Mutating an antibody Fv against a bacterial thioesterase

The antibody covered an acidic surface of a bacterial thioesterase, made of a strand near the N-terminus, the loops and strands beside it, and neighbouring helices. The strand offered backbone groups for hydrogen bonding, while the helices offered hydrophobic side chains.

Target sequence: MEPFEQTIEVTEAHLDELQHVNNVQYLQWVQDIAGAHWQSLIAGKTEAFGLWVVRSHHIEYKRQAKLGDSLRVATHVELTAGFMSERKVRFYLVDSTTLVAQCSTQWCYLDPTTQKLLRIPETIHRLFA

Starting Fv: VH: EVQLVESGGGLVQPGRSLRLSCAASGFRFSYYNMHWVRQAPGKGLEWVSGIKADGSGTDYADSVKGRFTISRDNAKNSLYLQMNSLRAEDTALYYCAKLFPYVLSSKKPEYYWGQGTLVTVSS VL: DIQMTQSPSSLSASVGDRVTITCRASQSIYYNVNWFQHKPGKAPKLLIYGAFMLQSGVPSRFSGSGSGTDFTLTISSLQPEDFATYYCQQYYIPSPFTFGQGTKLEIK

All structures and binding outcomes here were predicted by computation rather than measured. H: and L: mark the binder's heavy and light chains, each numbered sequentially, and unprefixed residues belong to the target. Each design was made from, and compared with, the best so far, called the working design.

1. In terms of predicted binding, H:Tyr32 to Ile with L:Pro94 to Ser made the binder far inferior to the starting design. The tyrosine had rested on Thr11, and the proline on Thr7 and Val94. The variant could not be placed reliably on the target, leaving the cause open, and both mutations were dropped.

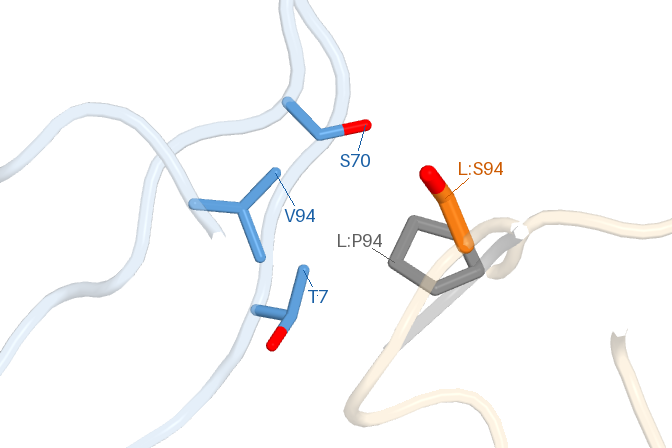
L:Pro94 to Ser near Thr7, Ser70 and Val94, with the old side chain gray, the new one orange and target residues blue. Throughout, dashed lines are the polar contacts of just the one model drawn; only those that persist from model to model count as bonds in the text.

2. Where H:Ala53 to Pro, H:Tyr102 to Phe and L:Tyr30 to Phe were made, predicted affinity climbed. H:Pro53 added Gly68 to the existing Leu67 contact. Without its hydroxyl, H:Phe102 left His14 and the hydrogen bond to Trp29 to lie along Thr7, Ile8 and Glu9. L:Phe30 touched Phe4 as well as Pro3 and Glu5. Broader nonpolar packing may have helped, though no mutation was tested alone. This became the working design.

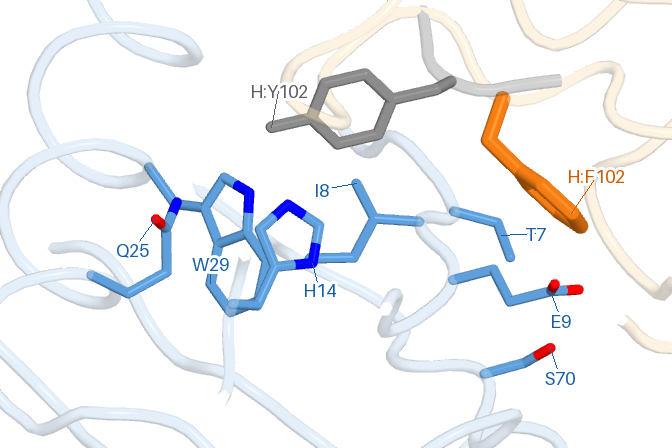
H:Tyr102 to Phe beside Thr7, Ile8, Glu9, His14 and Trp29.

3. The binder was altered by H:Phe100 to Thr and H:Val103 to Asp. Its modelled grip was thereby tightened. The phenylalanine had lain against Glu9 and Thr11, whereas threonine hydrogen-bonded to Glu9. The valine had only grazed Gln6, whereas aspartate hydrogen-bonded to His14 and, through its backbone, to Trp29. Matching polar partners probably outweighed the packing that H:Phe102 lost along the strand. Both were carried forward.

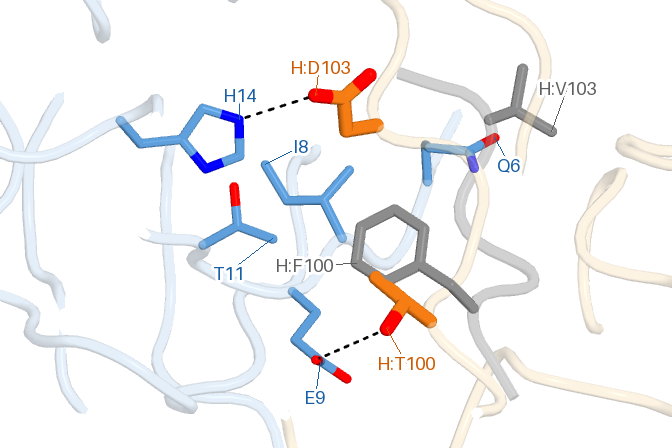
H:Phe100 to Thr and H:Val103 to Asp near Gln6, Glu9, Thr11 and His14.

4. Owing to H:Pro53 to Thr and L:Phe30 to Leu, the predicted complex weakened greatly. Threonine kept Leu67 but lost Gly68, and leucine traded Phe4 for Glu2. The salt bridge from H:Lys52 to Asp69 also disappeared. The two rings may have fitted these patches better, and both stayed.

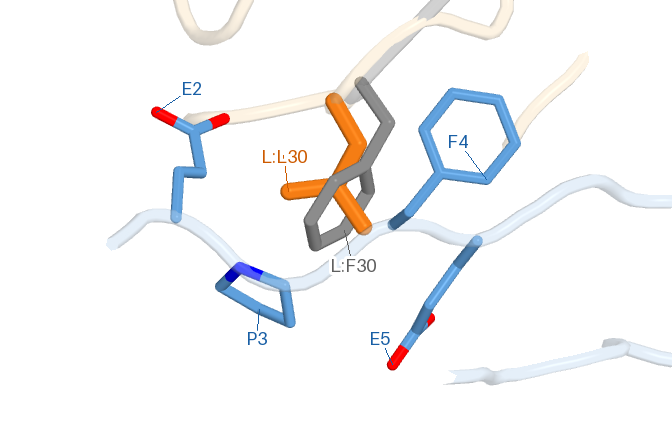
L:Phe30 to Leu beside Glu2, Pro3, Phe4 and Glu5.

5. With H:Leu104 to Phe and L:Tyr91 to Lys, the binder was expected to bind far less avidly. Leucine had nestled among Gln6, Ile8, Trp29 and Ile33, but phenylalanine reached only Gln6 and Asp32, perhaps too bulky for that hydrophobic recess. Lysine exchanged the tyrosine's hydrogen bond to Gln6 for one to the Thr7 backbone. Neither was kept.

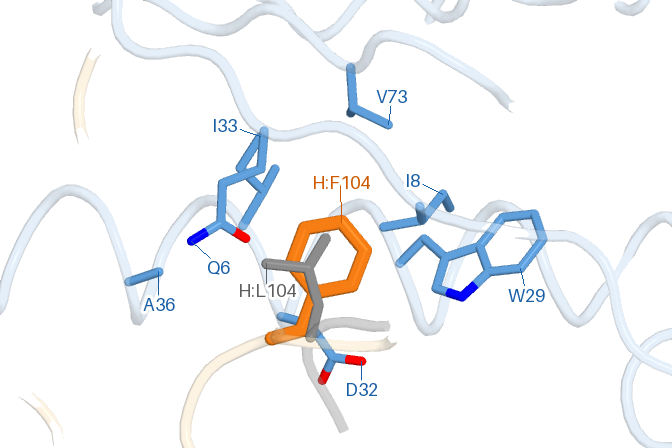
H:Leu104 to Phe among Gln6, Ile8, Trp29, Asp32 and Ile33.

6. H:Lys52 to Leu, H:Pro101 to Asn and H:Leu104 to Gln left the binder far inferior to the working design in computed binding. No trustworthy binding geometry emerged. The mutations removed the charge paired with Asp69, replaced a proline resting on Glu9, and made the recess-filling residue polar. Any of these could have mattered, and all were discarded.

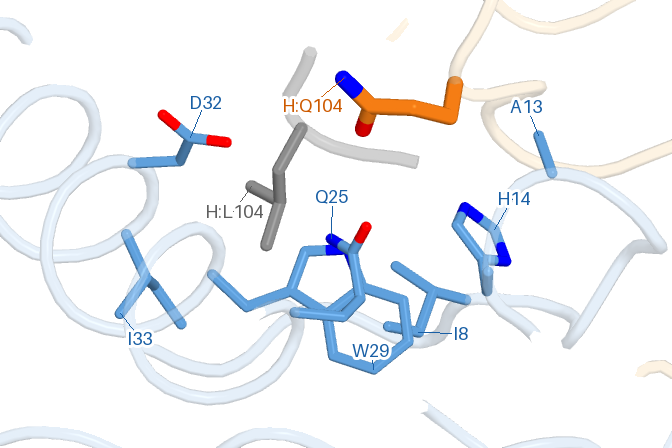
H:Leu104 to Gln near Ile8, Trp29 and Ile33, with the variant laid onto the earlier design's pose.

7. Where L:Phe30 to Leu and L:Pro94 to Asn were made, expected affinity fell steeply. The phenylalanine had covered Pro3 through Glu5, and the proline had touched Thr7 and Val94. The variant's placement was too uncertain to reveal new contacts, and it was set aside.

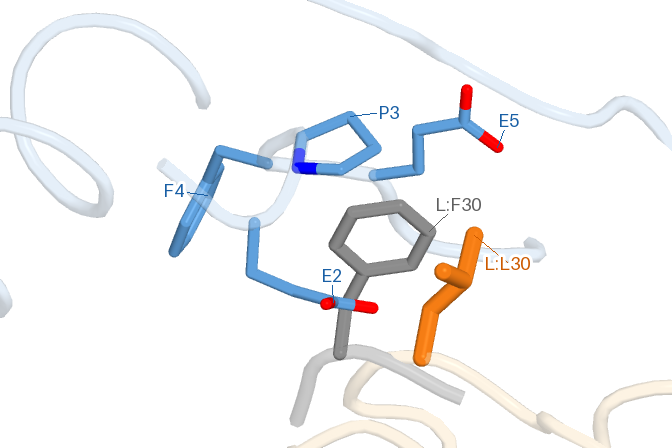
L:Phe30 to Leu near Glu2, Pro3, Phe4 and Glu5.

8. The binder was altered by H:Phe102 to Asn and L:Asn32 to Ser. Its predicted grip was thereby loosened greatly. H:Phe102 had made a backbone hydrogen bond to Gln6, while asparagine found no lasting partner. L:Asn32 had touched Gln6 and bridged the backbones of Glu5 and Thr7, but serine, probably too short, held only Thr7. The working design stood.

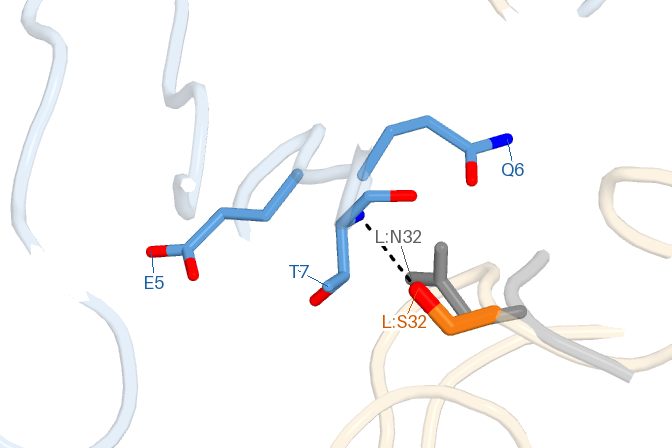
L:Asn32 to Ser beside Glu5, Gln6 and Thr7.

9. Owing to H:Tyr32 to Asp, H:Leu99 to Tyr and L:Ile93 to Arg, the modelled complex weakened sharply. Aspartate lost the Thr11 contact and may have been repelled by nearby glutamates. H:Tyr99, like leucine, merely brushed Glu9, and arginine gave up a faint contact with Val94. None was retained.

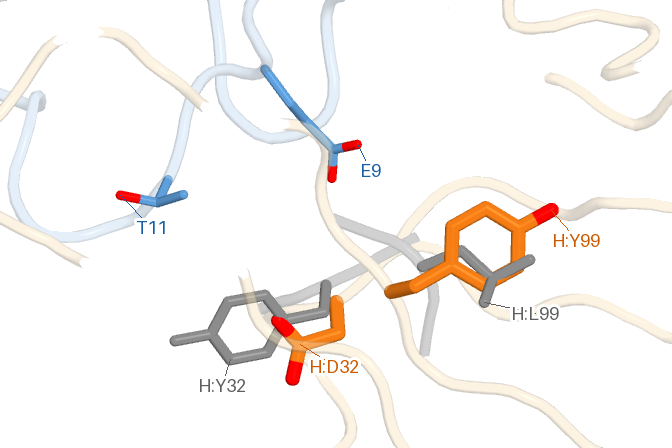
H:Tyr32 to Asp and H:Leu99 to Tyr near Glu9 and Thr11.

10. With H:Asn33 to Thr, L:Tyr91 to Phe and L:Tyr92 to Gln, the binder was predicted to bind far less avidly. H:Asn33 had hydrogen-bonded to Glu9 and the Gly68 backbone, L:Tyr91 to Gln6, and L:Tyr92 to Glu5 and Thr7 while leaning on Arg72. Disturbing this network may explain why no dependable pose was found. All were dropped.

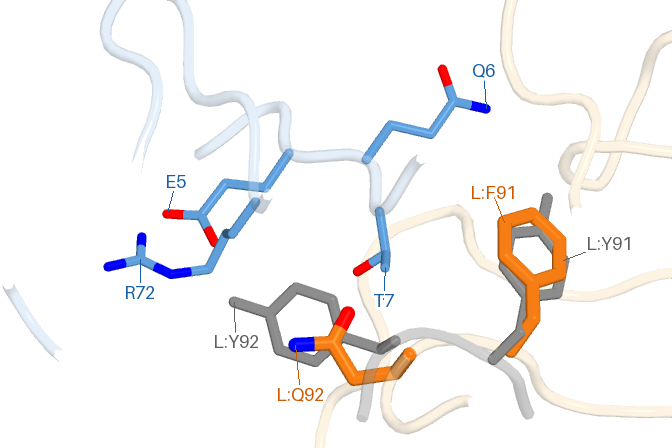
L:Tyr92 to Gln and L:Tyr91 to Phe near Glu5, Gln6, Thr7 and Arg72.

11. For modelled binding, H:Leu104 to Tyr with L:Tyr91 to Arg made the binder inferior to the working design. Arginine swapped the Gln6 hydrogen bond for a salt bridge with Glu9. However, H:Tyr104 left Ile8, Trp29 and Ile33 for Phe4, Asp32 and Ala36, and H:Asp103 lost His14. The recess again seemed ill suited to an aromatic ring, and neither mutation was kept.

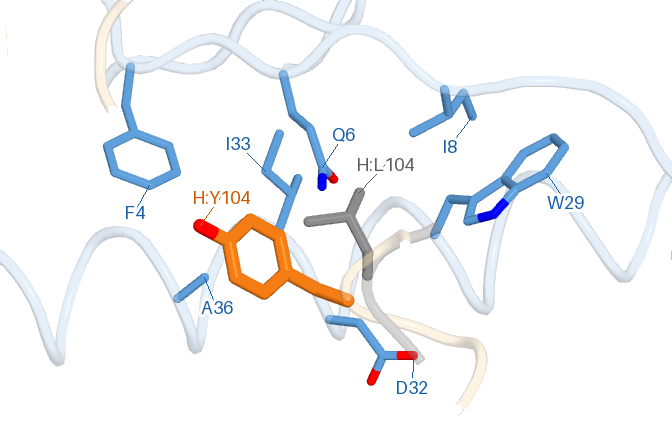
H:Leu104 to Tyr among Phe4, Ile8, Trp29, Asp32, Ile33 and Ala36.

12. Where L:Tyr31 to Asp and L:Ile93 to Phe were made, computed affinity slipped. Aspartate kept Phe4 but lost Ser40. Phenylalanine pressed more fully on Val94, apparently without compensating, and H:Leu104 lost Ile33. The working design was unchanged.

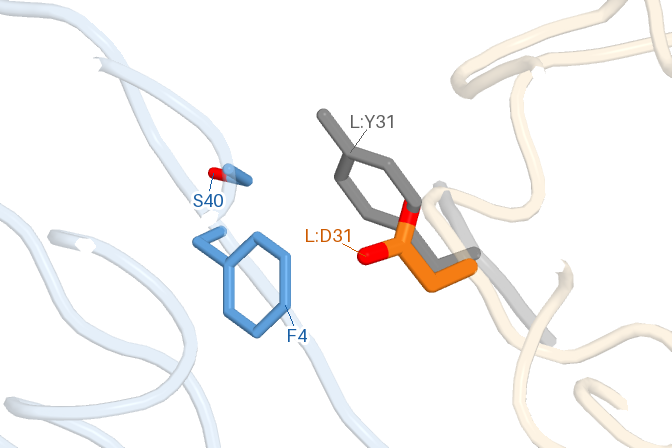
L:Tyr31 to Asp beside Phe4 and Ser40.

13. The binder was altered by H:Tyr31 to Thr and L:Phe97 to Tyr. Its predicted grip was thereby tightened. Threonine kept the contacts with Glu12 and Leu67, and L:Tyr97 grazed Glu9 where phenylalanine had no steady contact. H:Arg28 gained a salt bridge with Glu12, while L:Tyr91 lost its Gln6 bond. That bridge had also appeared in designs 8 and 9, so the contacts did not fully explain the gain. Both mutations joined the working design.

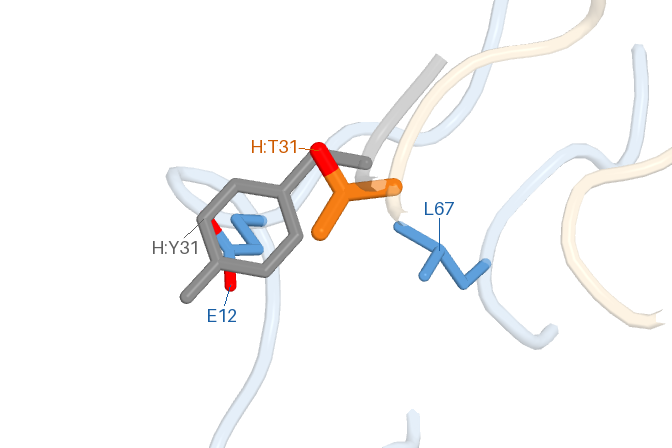
H:Tyr31 to Thr beside Glu12 and Leu67.

14. Owing to H:Asn33 to Asp and L:Tyr31 to Ile, the computed complex weakened severely. Its geometry was unreliable. Aspartate lacks the amide donor that had suited Glu9 and Gly68, and would plausibly repel the glutamate. Isoleucine replaced the ring spanning Phe4 and Ser40. Both were discarded.

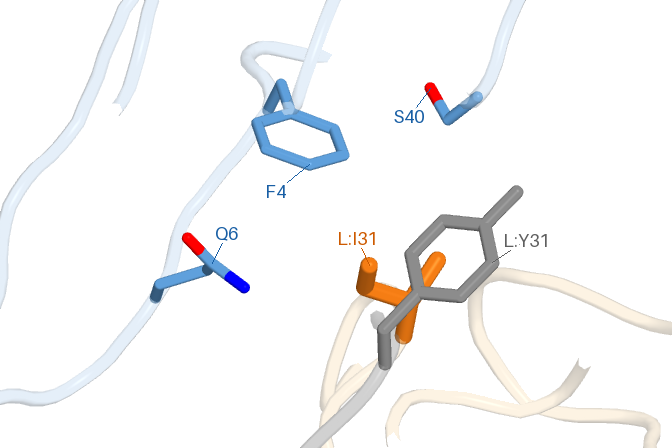
L:Tyr31 to Ile near Phe4, Gln6 and Ser40.

15. With H:Pro53 to Glu and H:Phe102 to Tyr, the binder was predicted to bind less avidly. Tyrosine preserved the backbone bond to Gln6. Glutamate kept Leu67 but lost Gly68, as threonine had, and brought negative charge to the loop bearing Asp69. That suggested, without isolating, a preference for proline. Neither was carried forward.

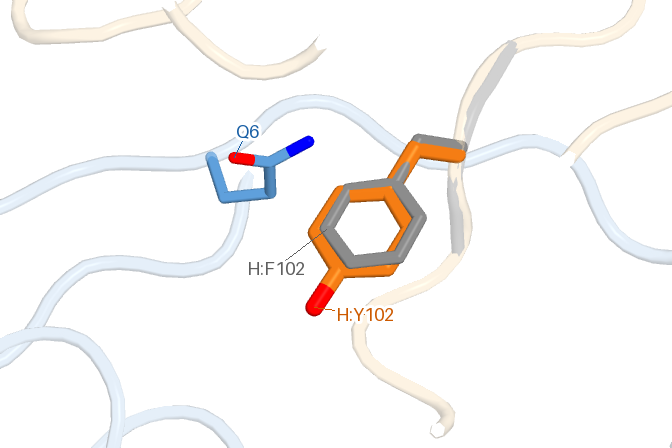
H:Phe102 to Tyr beside Gln6.

16. In terms of expected binding, L:Asn32 to Ser with L:Pro94 to Met made the binder far inferior to the working design. Serine again held only the Thr7 backbone, and methionine left Val94 for Thr7 and Ile8. H:Thr100 and H:Phe102 also lost their hydrogen bonds, suggesting a disturbed fit along the strand. Both mutations were dropped.

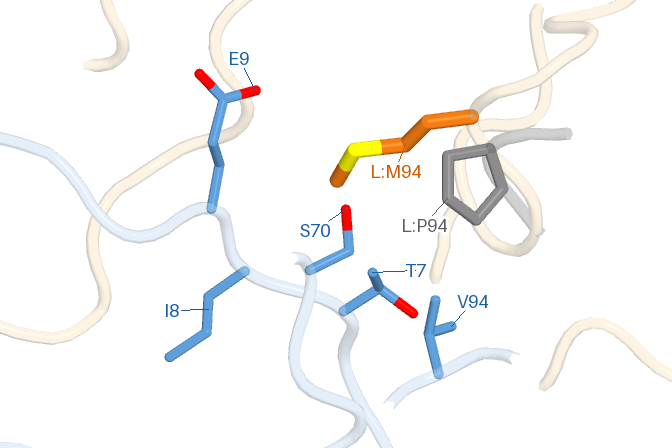
L:Pro94 to Met near Thr7, Ile8 and Val94.

Design 13 was the best overall, combining the mutations of designs 2, 3 and 13. It was predicted to bind far better than the starting Fv, with a confidently modelled interface.

Final Fv: VH: EVQLVESGGGLVQPGRSLRLSCAASGFRFSTYNMHWVRQAPGKGLEWVSGIKPDGSGTDYADSVKGRFTISRDNAKNSLYLQMNSLRAEDTALYYCAKLTPFDLSSKKPEYYWGQGTLVTVSS VL: DIQMTQSPSSLSASVGDRVTITCRASQSIFYNVNWFQHKPGKAPKLLIYGAFMLQSGVPSRFSGSGSGTDFTLTISSLQPEDFATYYCQQYYIPSPYTFGQGTKLEIK

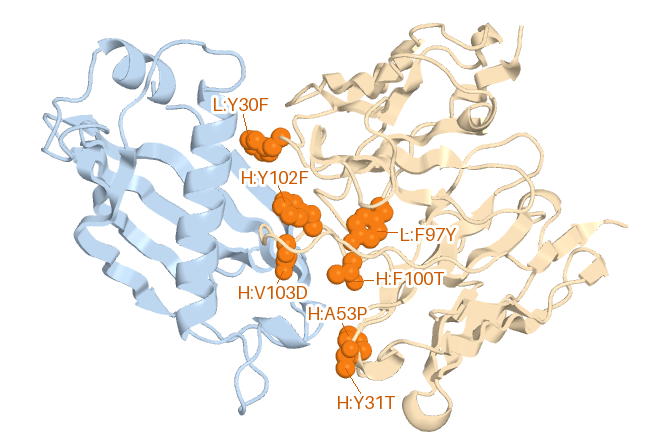
The whole final complex, with the target pale blue, the binder pale orange and side chains that differ from the start as orange spheres.

The predictions favored hydrogen bonding along the target's first strand and at its neighbours: asparagine at L:32 for the Glu5 and Thr7 backbones, tyrosine at L:92 for Glu5 and Thr7, asparagine at H:33 and threonine at H:100 for Glu9, and aspartate at H:103 for His14. Leucine at H:104 suited the recess of Ile8, Trp29 and Ile33. Aromatic rings at L:30 and L:31 covered Phe4, and another at H:32 covered Thr11. Prolines at H:53 and L:94 fitted the Leu67 loop and Val94. Basic side chains at H:28 and H:52 paired with Glu12, Asp69 and Asp95.

Because mutations always came in groups, single-position preferences remained inferences. The predictions argued against aromatic or polar residues at H:104, a shorter side chain at L:32, replacing either of those prolines, and acidic residues at H:32, H:33, H:53 or L:31.